# Designing an antibody Fv against shikimate kinase

The target is shikimate kinase from Gammaproteobacteria: MQLVWLHGPPAAGKLTVAKALQSKHNFKLFHNHLAVDLSMAIYDAFGDKDFHHFTNSIRRQTLSKANELGVERMVMTFMTCAQEDRKEIRRYLDFFESEGIEVYPVQILPRHDVLFSRSVSPERQQSHKISCHKHLSDLLSEWKFLPIEHKNALQIDNSERSPDDVAQQIMSHLARR

The starting Fv, numbered sequentially along each chain, is: VH: EVQLQQSGAELVRPGALVKLSCKASGFPSDARLFHWVKQRPEQGLELIGWIDQGNGVKIYDPKFQDKASITADTSSNTAYLQLSSLTSEDTAVYYCARYGEGSKFYWGQGTTLTVSS VL: DIKMTQSPSSMSASLGESVTITCKASRDINNEVSWYQQKPWKSPKTLIYYSNRLADGVPSRFSGSGSGQDYSLTISSLESDDTATYYCLQLYGVIRTFGSGTKLELK

Folding the sequences together gives this model.
Amino acid sequence: MQLVWLHGPPAAGKLTVAKALQSKHNFKLFHNHLAVDLSMAIYDAFGDKDFHHFTNSIRRQTLSKANELGVERMVMTFMTCAQEDRKEIRRYLDFFESEGIEVYPVQILPRHDVLFSRSVSPERQQSHKISCHKHLSDLLSEWKFLPIEHKNALQIDNSERSPDDVAQQIMSHLARR
Amino acid sequence: EVQLQQSGAELVRPGALVKLSCKASGFPSDARLFHWVKQRPEQGLELIGWIDQGNGVKIYDPKFQDKASITADTSSNTAYLQLSSLTSEDTAVYYCARYGEGSKFYWGQGTTLTVSS
Amino acid sequence: DIKMTQSPSSMSASLGESVTITCKASRDINNEVSWYQQKPWKSPKTLIYYSNRLADGVPSRFSGSGSGQDYSLTISSLESDDTATYYCLQLYGVIRTFGSGTKLELK
Repeated sequence: MQLVWLHGPPAAGKLTVAKALQSKHNFKLFHNHLAVDLSMAIYDAFGDKDFHHFTNSIRRQTLSKANELGVERMVMTFMTCAQEDRKEIRRYLDFFESEGIEVYPVQILPRHDVLFSRSVSPERQQSHKISCHKHLSDLLSEWKFLPIEHKNALQIDNSERSPDDVAQQIMSHLARR
Repeated sequence: EVQLQQSGAELVRPGALVKLSCKASGFPSDARLFHWVKQRPEQGLELIGWIDQGNGVKIYDPKFQDKASITADTSSNTAYLQLSSLTSEDTAVYYCARYGEGSKFYWGQGTTLTVSS
Repeated sequence: DIKMTQSPSSMSASLGESVTITCKASRDINNEVSWYQQKPWKSPKTLIYYSNRLADGVPSRFSGSGSGQDYSLTISSLESDDTATYYCLQLYGVIRTFGSGTKLELK
């Protein structure tokens, strides 16, 4: 199974690229919220106790089943904002290797001004503190959005580019393998 | 071809209001940011502000927050700069500017505004 | 606001010489700087964007470099057509700021 692993900050446009891969290139789409919604059926609150460990174990089991069922191409979205994600990233990379899943980590990271502008919209505001334009810009500049190191890694600046164009670039990357 | 076509020169009286336009053509469909820049005679360049035409987000330099109003019409791919309560300090060339493919920053030809009694 | 300190404010140089113009940002701007050439009565012309990317149709004798807070524009093998004012612009902050400009004259 080929897995496109889209990662990057919130508001980067990962989901729109994933939907373009699904609709235009016949990928199965695994939203990060699918496992979150399942976990929220039994946890009292998001992030409580071992929530993230359990949620990621569900994602890995689902990917293993997709591979067993003969799914050829799948796209999964993943948020990478901080150093604490590095342990979980290594767990995923070890998992992909052990399952024979051909992973393509693709970072979606627009320019800071595009990321800021997309993050100000009402649908993407986290709190009213972030609604201050200068404060929001300063907060976004403090976060580090590191690439995933892998032989199949790809980094994309999607500023002024359509999701369809970005999806086509990802397809070209897969073909050059 | 990428082009930013600005409206023609304006000669106006103090206290008046003026609306300048900038039409973009040949840009990527997802190019969304318009910038307005002021240059007074024999002086440097200063940002007035910018707009994201896709979601309406606007940013003004504090010096211009009470002077300028930036709008955009997505259907015509046109941005507007409205200047109010004009004084001799507003006599300048006004440029629009925009990102294109590869994040290259393109400039319009400029619009000369003269405020004279 | 991110301040851009551009130097020198003016310079004279001879044909065929190499010159360097610098801009220092008041904070790290992650290579989000562009360089412009402006001749009298004309709009700015983009020379360099994203710190070191040459704009289409610009001669390769123009180059940009730098990182973090320190950026430069280098013009090698000066030609008479290079007489102009040069500006840097940071595009990292939501409030975009220009350098004060460098007036270049050929001897």

All structures and changes in binding described here are computed predictions, not laboratory measurements.

## Candidate 1

What happens with heavy-chain N55E and light-chain V94Y?

Result: The Fv is predicted to bind more weakly, so the starting sequence remains the working design. Heavy-chain Asn55 in CDR-H2 hydrogen-bonds to the backbone of target Ser117, and light-chain Val94 in CDR-L3 rests against target Phe116. Glutamate lacks asparagine's hydrogen-bond donor and tyrosine needs more room than valine, but without a reliable pose neither can be blamed.

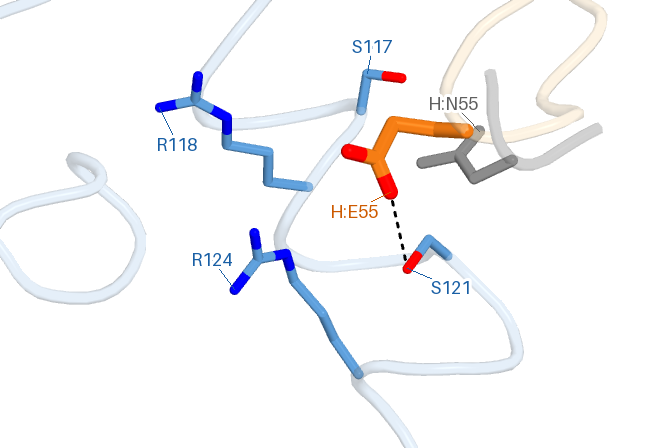
Heavy-chain N55E near target Ser117 and Arg118, with the old side chain gray, the new one orange and target residues blue. Dashes in these pictures mark polar contacts in a single prediction; a bond that most other predictions lack is treated as absent in the text.

## Candidate 2

How do heavy-chain S103I and light-chain Y50F fare?

Result: Predicted affinity is much lower, and the pair is dropped. Heavy-chain Ser103 in CDR-H3 hydrogen-bonds to target Arg111, which light-chain Tyr50 in CDR-L2 also touches. Both mutations remove a hydroxyl, plausibly a poor trade beside a charged side chain, though the new pose is uncertain.

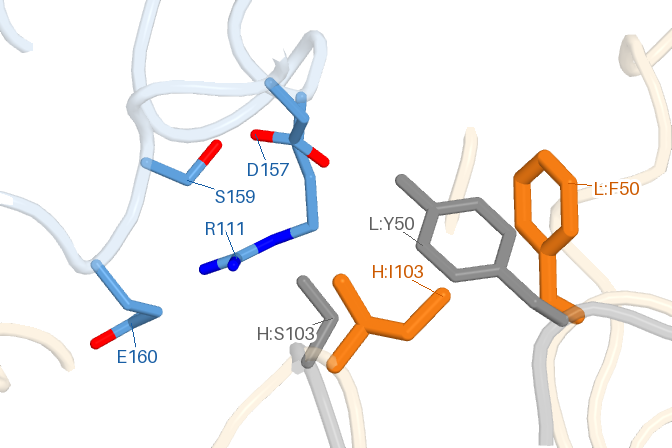
Heavy-chain S103I and light-chain Y50F near target Arg111 and Asp157.

## Candidate 3

What do heavy-chain A31H, R32Y, Y99R and G100K do together?

Result: This candidate is predicted to bind far more weakly and is set aside. In the working design, heavy-chain Ala31 touches target Glu160, while Tyr99 lies against target Arg111 and Glu160 and hydrogen-bonds to Asp113. New positive charges in CDR-H3 may repel Arg111, outweighing any relief from removing heavy-chain Arg32 near target Arg118. No dependable pose confirms this.

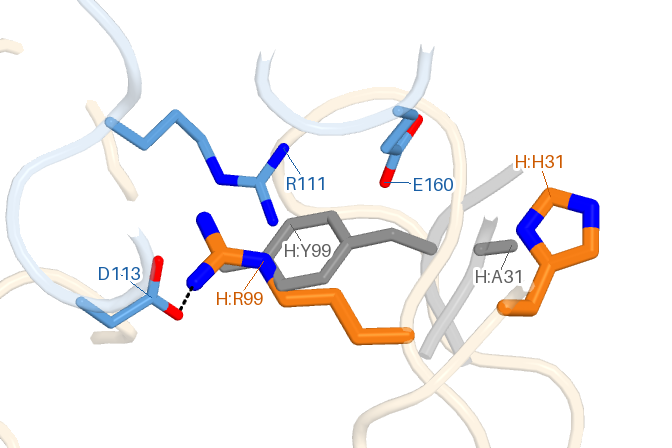
Heavy-chain Y99R and A31H near target Arg111, Asp113 and Glu160.

## Candidate 4

What follows from light-chain L91F and Y92W in CDR-L3?

Result: Predicted affinity is higher, and this becomes the working design. Light-chain Leu91 only grazed target Asp113, whereas Phe91 packs against target Arg111; aromatic rings often suit arginine's flat, charged end. Light-chain Trp92 keeps tyrosine's contacts with target His112 and Ser141, including the backbone hydrogen bond to His112.

In the heavy chain, Leu33 and Trp50 now touch target Asp113 and Asn55 gains a hydrogen bond to Ser117, while Tyr99 loses its bond to Asp113.

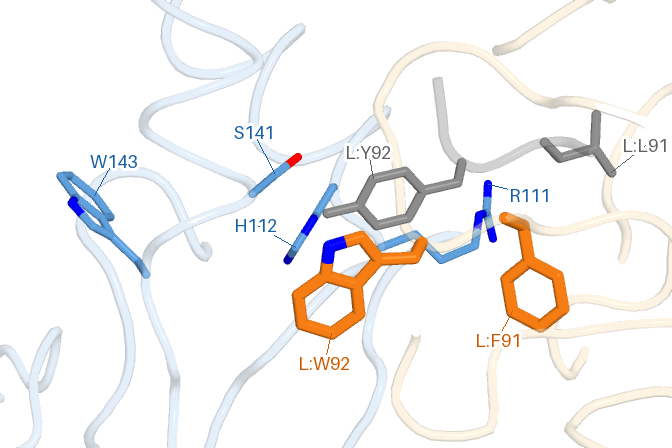
Light-chain Y92W and L91F near target Arg111, His112 and Ser141.

## Candidate 5

What about heavy-chain G56P and S103K with light-chain F91S and G93S?

Result: Predicted affinity falls sharply, leaving candidate 4 in place. Heavy-chain Ser103 had hydrogen-bonded to target Arg111 and Asp157. Lysine there could put like charges together, while light-chain Ser91 gives up the ring against Arg111. Neither glycine had a steady contact, but replacing them might strain their loops. The model finds no convincing pose.

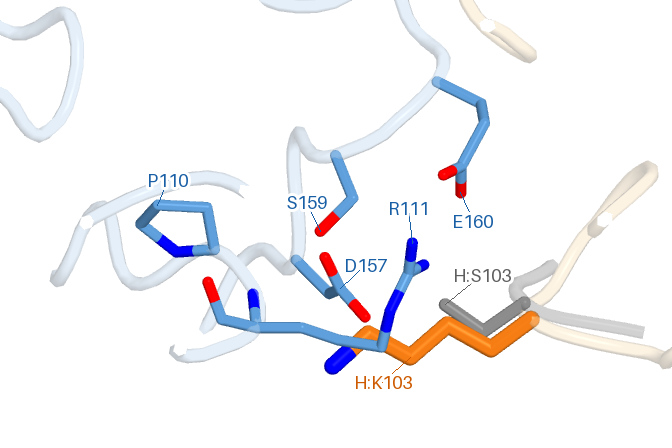
Heavy-chain S103K, laid onto the earlier design's pose, near target Arg111 and Asp157.

## Candidate 6

How does the Fv respond to heavy-chain D30R, V57P and Y99F plus light-chain R27A?

Result: It is predicted to bind much more weakly, and nothing is kept. Heavy-chain Asp30 in CDR-H1 lay along the target's Glu160–Ser162 loop, Val57 against target Ser117 and Val120, and Tyr99 against Arg111 and Glu160. Light-chain Arg27 hydrogen-bonded to the backbone of target Ser141, which an alanine side chain cannot do. With the pose unresolved, the cause stays open.

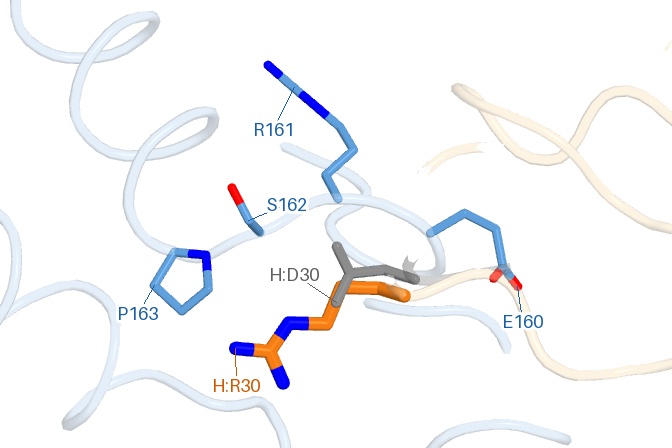
Heavy-chain D30R near target Glu160, Arg161 and Ser162.

## Candidate 7

What comes of heavy-chain D30Q, K58E and Y99E with light-chain I95Q?

Result: Predicted affinity is lower, so candidate 4 stays. Heavy-chain Glu99 forms a salt bridge with target Arg111 but also sits near the acidic Asp113 and Glu160. Heavy-chain Gln30 keeps aspartate's packing yet loses its hydrogen bond to the backbone of target Ser162. These costs may outweigh the bridge. Heavy-chain position 58 and light-chain position 95 make no steady contact before or after.

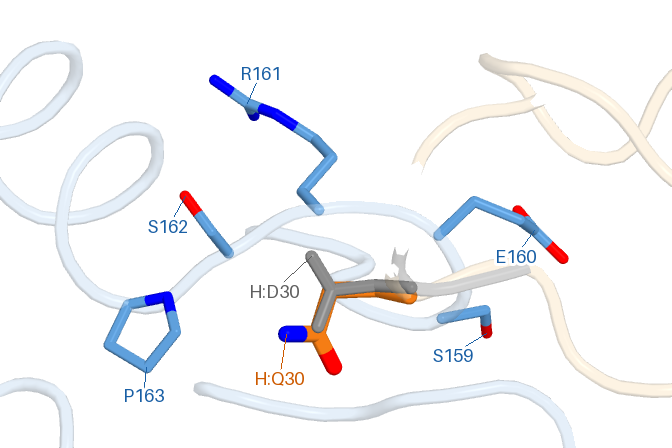
Heavy-chain D30Q near target Glu160, Arg161 and Ser162.

## Candidate 8

Where do heavy-chain D30K and V57H lead?

Result: The Fv is predicted to bind far more weakly, and both are discarded. Lysine replaces an acid beside target Arg161, and histidine puts a larger, polar ring where valine met target Ser117 and Val120. Repulsion or crowding is plausible, but no trustworthy pose emerges.

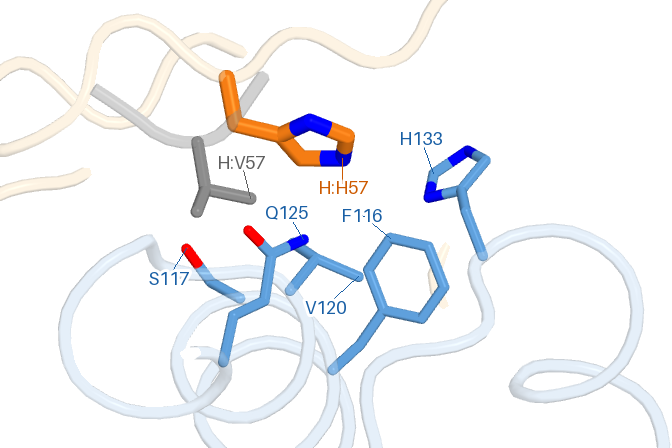
Heavy-chain V57H near target Phe116, Ser117 and Val120.

## Candidate 9

What is the effect of heavy-chain I59L and light-chain W92Y?

Result: Predicted affinity is about the same, and candidate 4 is retained. Heavy-chain Leu59 touches target Phe116 as isoleucine did. Light-chain Tyr92 preserves the contacts with target His112 and trades packing on Ser141 for a hydrogen bond to its backbone. Either ring seems acceptable, hinting that L91F mattered more in candidate 4.

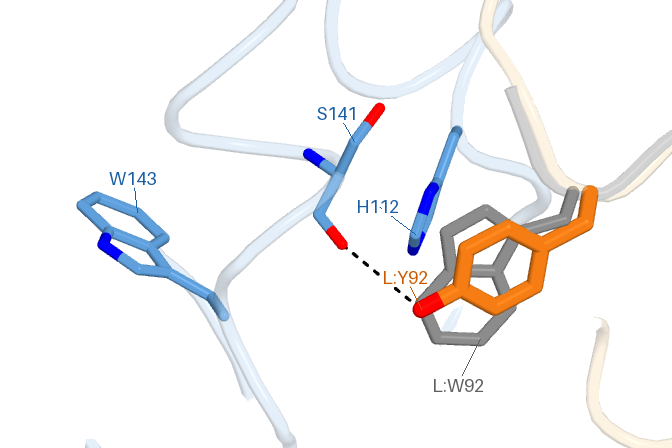
Light-chain W92Y near target His112 and Ser141.

## Candidate 10

How do heavy-chain D52N, K58T and G100R work with light-chain F91L?

Result: Predicted affinity is far lower, and the working design is unchanged. Heavy-chain Asp52 had hydrogen-bonded to target Ser117, and asparagine may be a weaker acceptor. Light-chain Leu91 gives up the ring against target Arg111, while heavy-chain Arg100 adds bulk where glycine skimmed target Glu160. Lacking a credible pose, these explanations remain guesses.

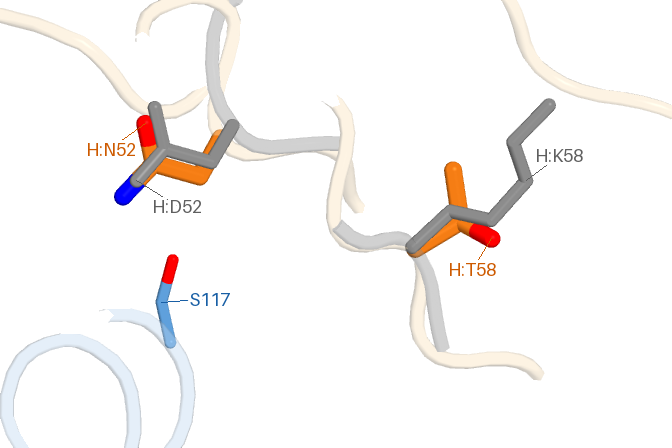
Heavy-chain D52N and K58T, laid onto the earlier design's pose, with target Ser117.

## Candidate 11

What happens with heavy-chain D30Y, A31S and Y99D plus light-chain E32Y?

Result: This candidate is predicted to bind much more tightly and becomes the working design. Heavy-chain Asp99 forms a salt bridge with target Arg111, despite the nearby Asp113 and Glu160. In CDR-L1, light-chain Glu32 had no steady contact, but Tyr32 packs against Arg111 and hydrogen-bonds to target Asp157.

In the heavy chain, Tyr30 covers the target's Glu160–Ser162 loop without aspartate's hydrogen bond, Ser31 hardly reaches Glu160, and Gly102 gains a backbone-to-backbone bond with Glu160. Glu99 also bridged to Arg111 in candidate 7, so the bridge alone probably does not explain the gain; the shorter acid or the accompanying mutations may matter.

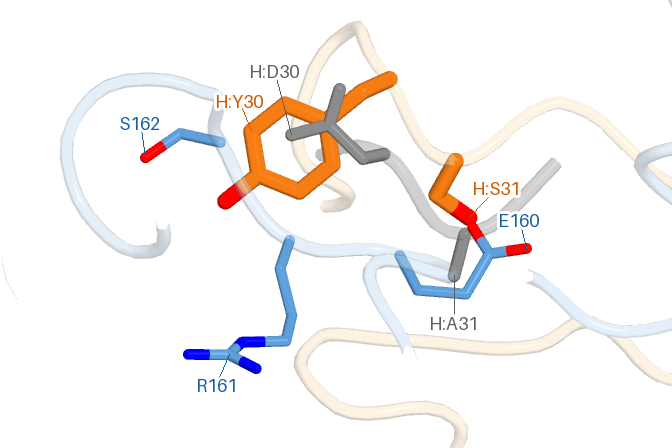
Heavy-chain D30Y and A31S near target Glu160, Arg161 and Ser162.

## Candidate 12

What do light-chain Y32F and G93R change?

Result: Predicted affinity drops steeply, so candidate 11 stays. Light-chain Phe32 still packs against target Arg111 but cannot hydrogen-bond to Asp157. Light-chain Arg93, like the glycine before it, only brushes the target, now at His112, Leu140 and Ser141. The missing hydroxyl is a likely cost, though losing glycine's flexibility could contribute.

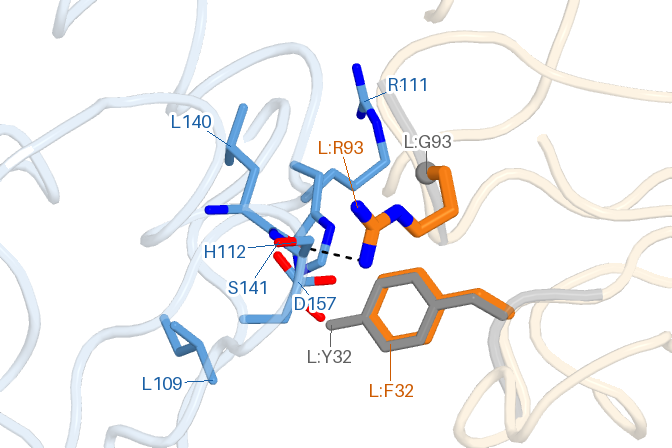
Light-chain Y32F and G93R near target Arg111, His112 and Asp157.

## Candidate 13

How about heavy-chain Y30F, V57E and S103Q with light-chain G93F?

Result: The Fv is predicted to bind much more weakly, and the set is dropped. Heavy-chain Val57 had nestled against target Phe116, Ser117 and Val120, a largely nonpolar patch that may disfavor glutamate. Heavy-chain Ser103, bonded to target Arg111, and light-chain Gly93 both grow larger, while heavy-chain Tyr30 loses its hydroxyl. The pose is too uncertain to separate these effects.

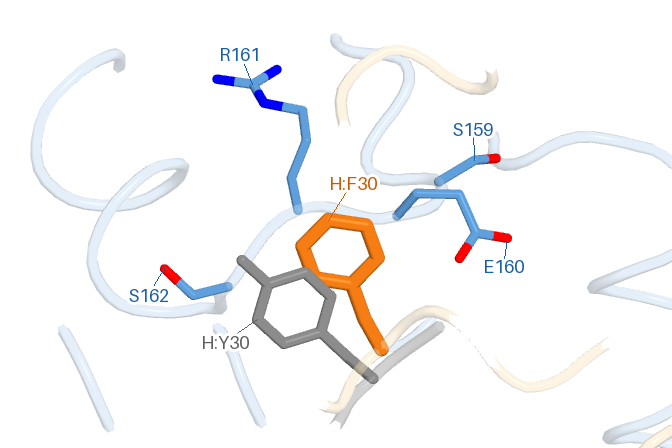
Heavy-chain Y30F, laid onto the earlier design's pose, near target Glu160, Arg161 and Ser162.

## Candidate 14

What follows from heavy-chain N55L, V57T and D99Y with light-chain R96N?

Result: Predicted affinity is lower, and candidate 11 remains. The salt bridges from heavy-chain Asp99 to target Arg111 and from light-chain Arg96 to target Asp113 both vanish. Heavy-chain Leu55 touches target Arg118 instead of hydrogen-bonding to Ser117. Heavy-chain Thr57 supplies new bonds to Ser117 but leaves Val120, and apparently does not make up for the losses.

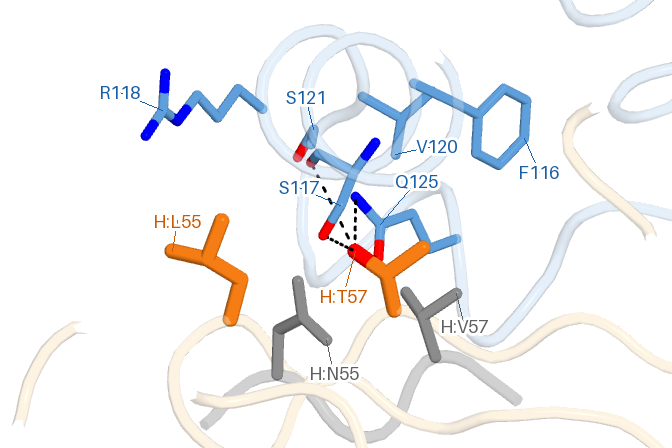
Heavy-chain V57T and N55L near target Ser117, Arg118 and Val120.

## Candidate 15

What is the effect of heavy-chain D99Y and light-chain I29V?

Result: The pair is predicted to bind more weakly and is not kept. Light-chain position 29 has no steady target contact either way, which points toward D99Y. Heavy-chain Tyr99 packs against target Arg111 and Glu160 but forms no salt bridge. As in candidate 14, heavy-chain Gly102 loses its bond to Glu160 and light-chain Tyr32 its packing on Arg111, suggesting that the small aspartate also lets its neighbors settle in.

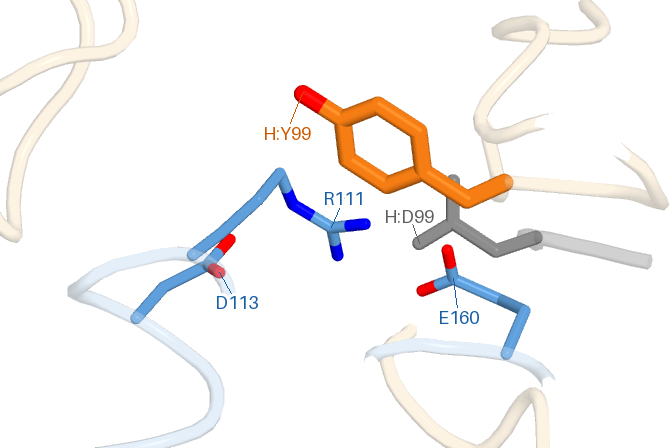
Heavy-chain D99Y near target Arg111, Asp113 and Glu160.

## The final design

Candidate 11 is the best overall, with a confidently modelled interface and far higher predicted affinity than the start. It carries heavy-chain D30Y, A31S and Y99D and light-chain E32Y, L91F and Y92W.

Its sequence is: VH: EVQLQQSGAELVRPGALVKLSCKASGFPSYSRLFHWVKQRPEQGLELIGWIDQGNGVKIYDPKFQDKASITADTSSNTAYLQLSSLTSEDTAVYYCARDGEGSKFYWGQGTTLTVSS VL: DIKMTQSPSSMSASLGESVTITCKASRDINNYVSWYQQKPWKSPKTLIYYSNRLADGVPSRFSGSGSGQDYSLTISSLESDDTATYYCLQFWGVIRTFGSGTKLELK

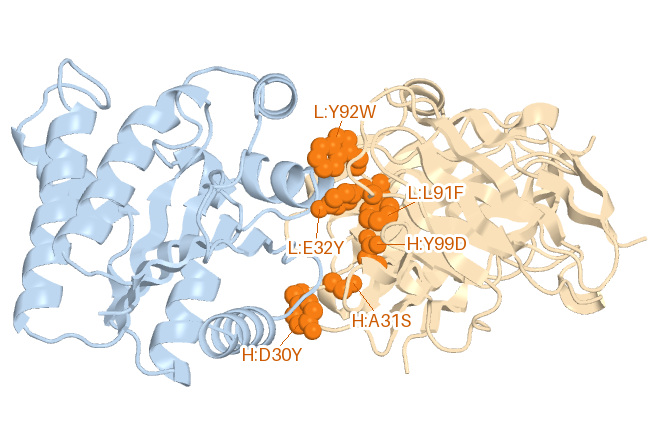
The whole final complex, with the target pale blue, the binder pale orange and side chains that differ from the start as orange spheres.

## What does this target want from a binder?

Around target Arg111, the predictions favor a short acid at heavy-chain 99, serine at heavy-chain 103 and aromatic rings at light-chain 91 and 32, with tyrosine at 32 also bonding to target Asp157. Along the neighboring helix, they favor tryptophan or tyrosine at light-chain 92 against His112 and arginine at light-chain 96 opposite Asp113.

Target Phe116 and Val120 are met by nonpolar side chains, with heavy-chain Trp50, Val57, Ile59 and light-chain Val94 sharing that surface. Target Ser117 takes hydrogen bonds from heavy-chain Asp52 and Asn55, and heavy-chain Tyr30 covers the Glu160–Ser162 loop.

The predictions disfavor positive charges at heavy-chain 30, 99, 100 and 103, larger side chains at heavy-chain 103, replacing heavy-chain Val57 or light-chain Gly93, and losing the hydroxyl of light-chain Tyr32. Every candidate combined mutations, so these preferences for individual positions remain inferences.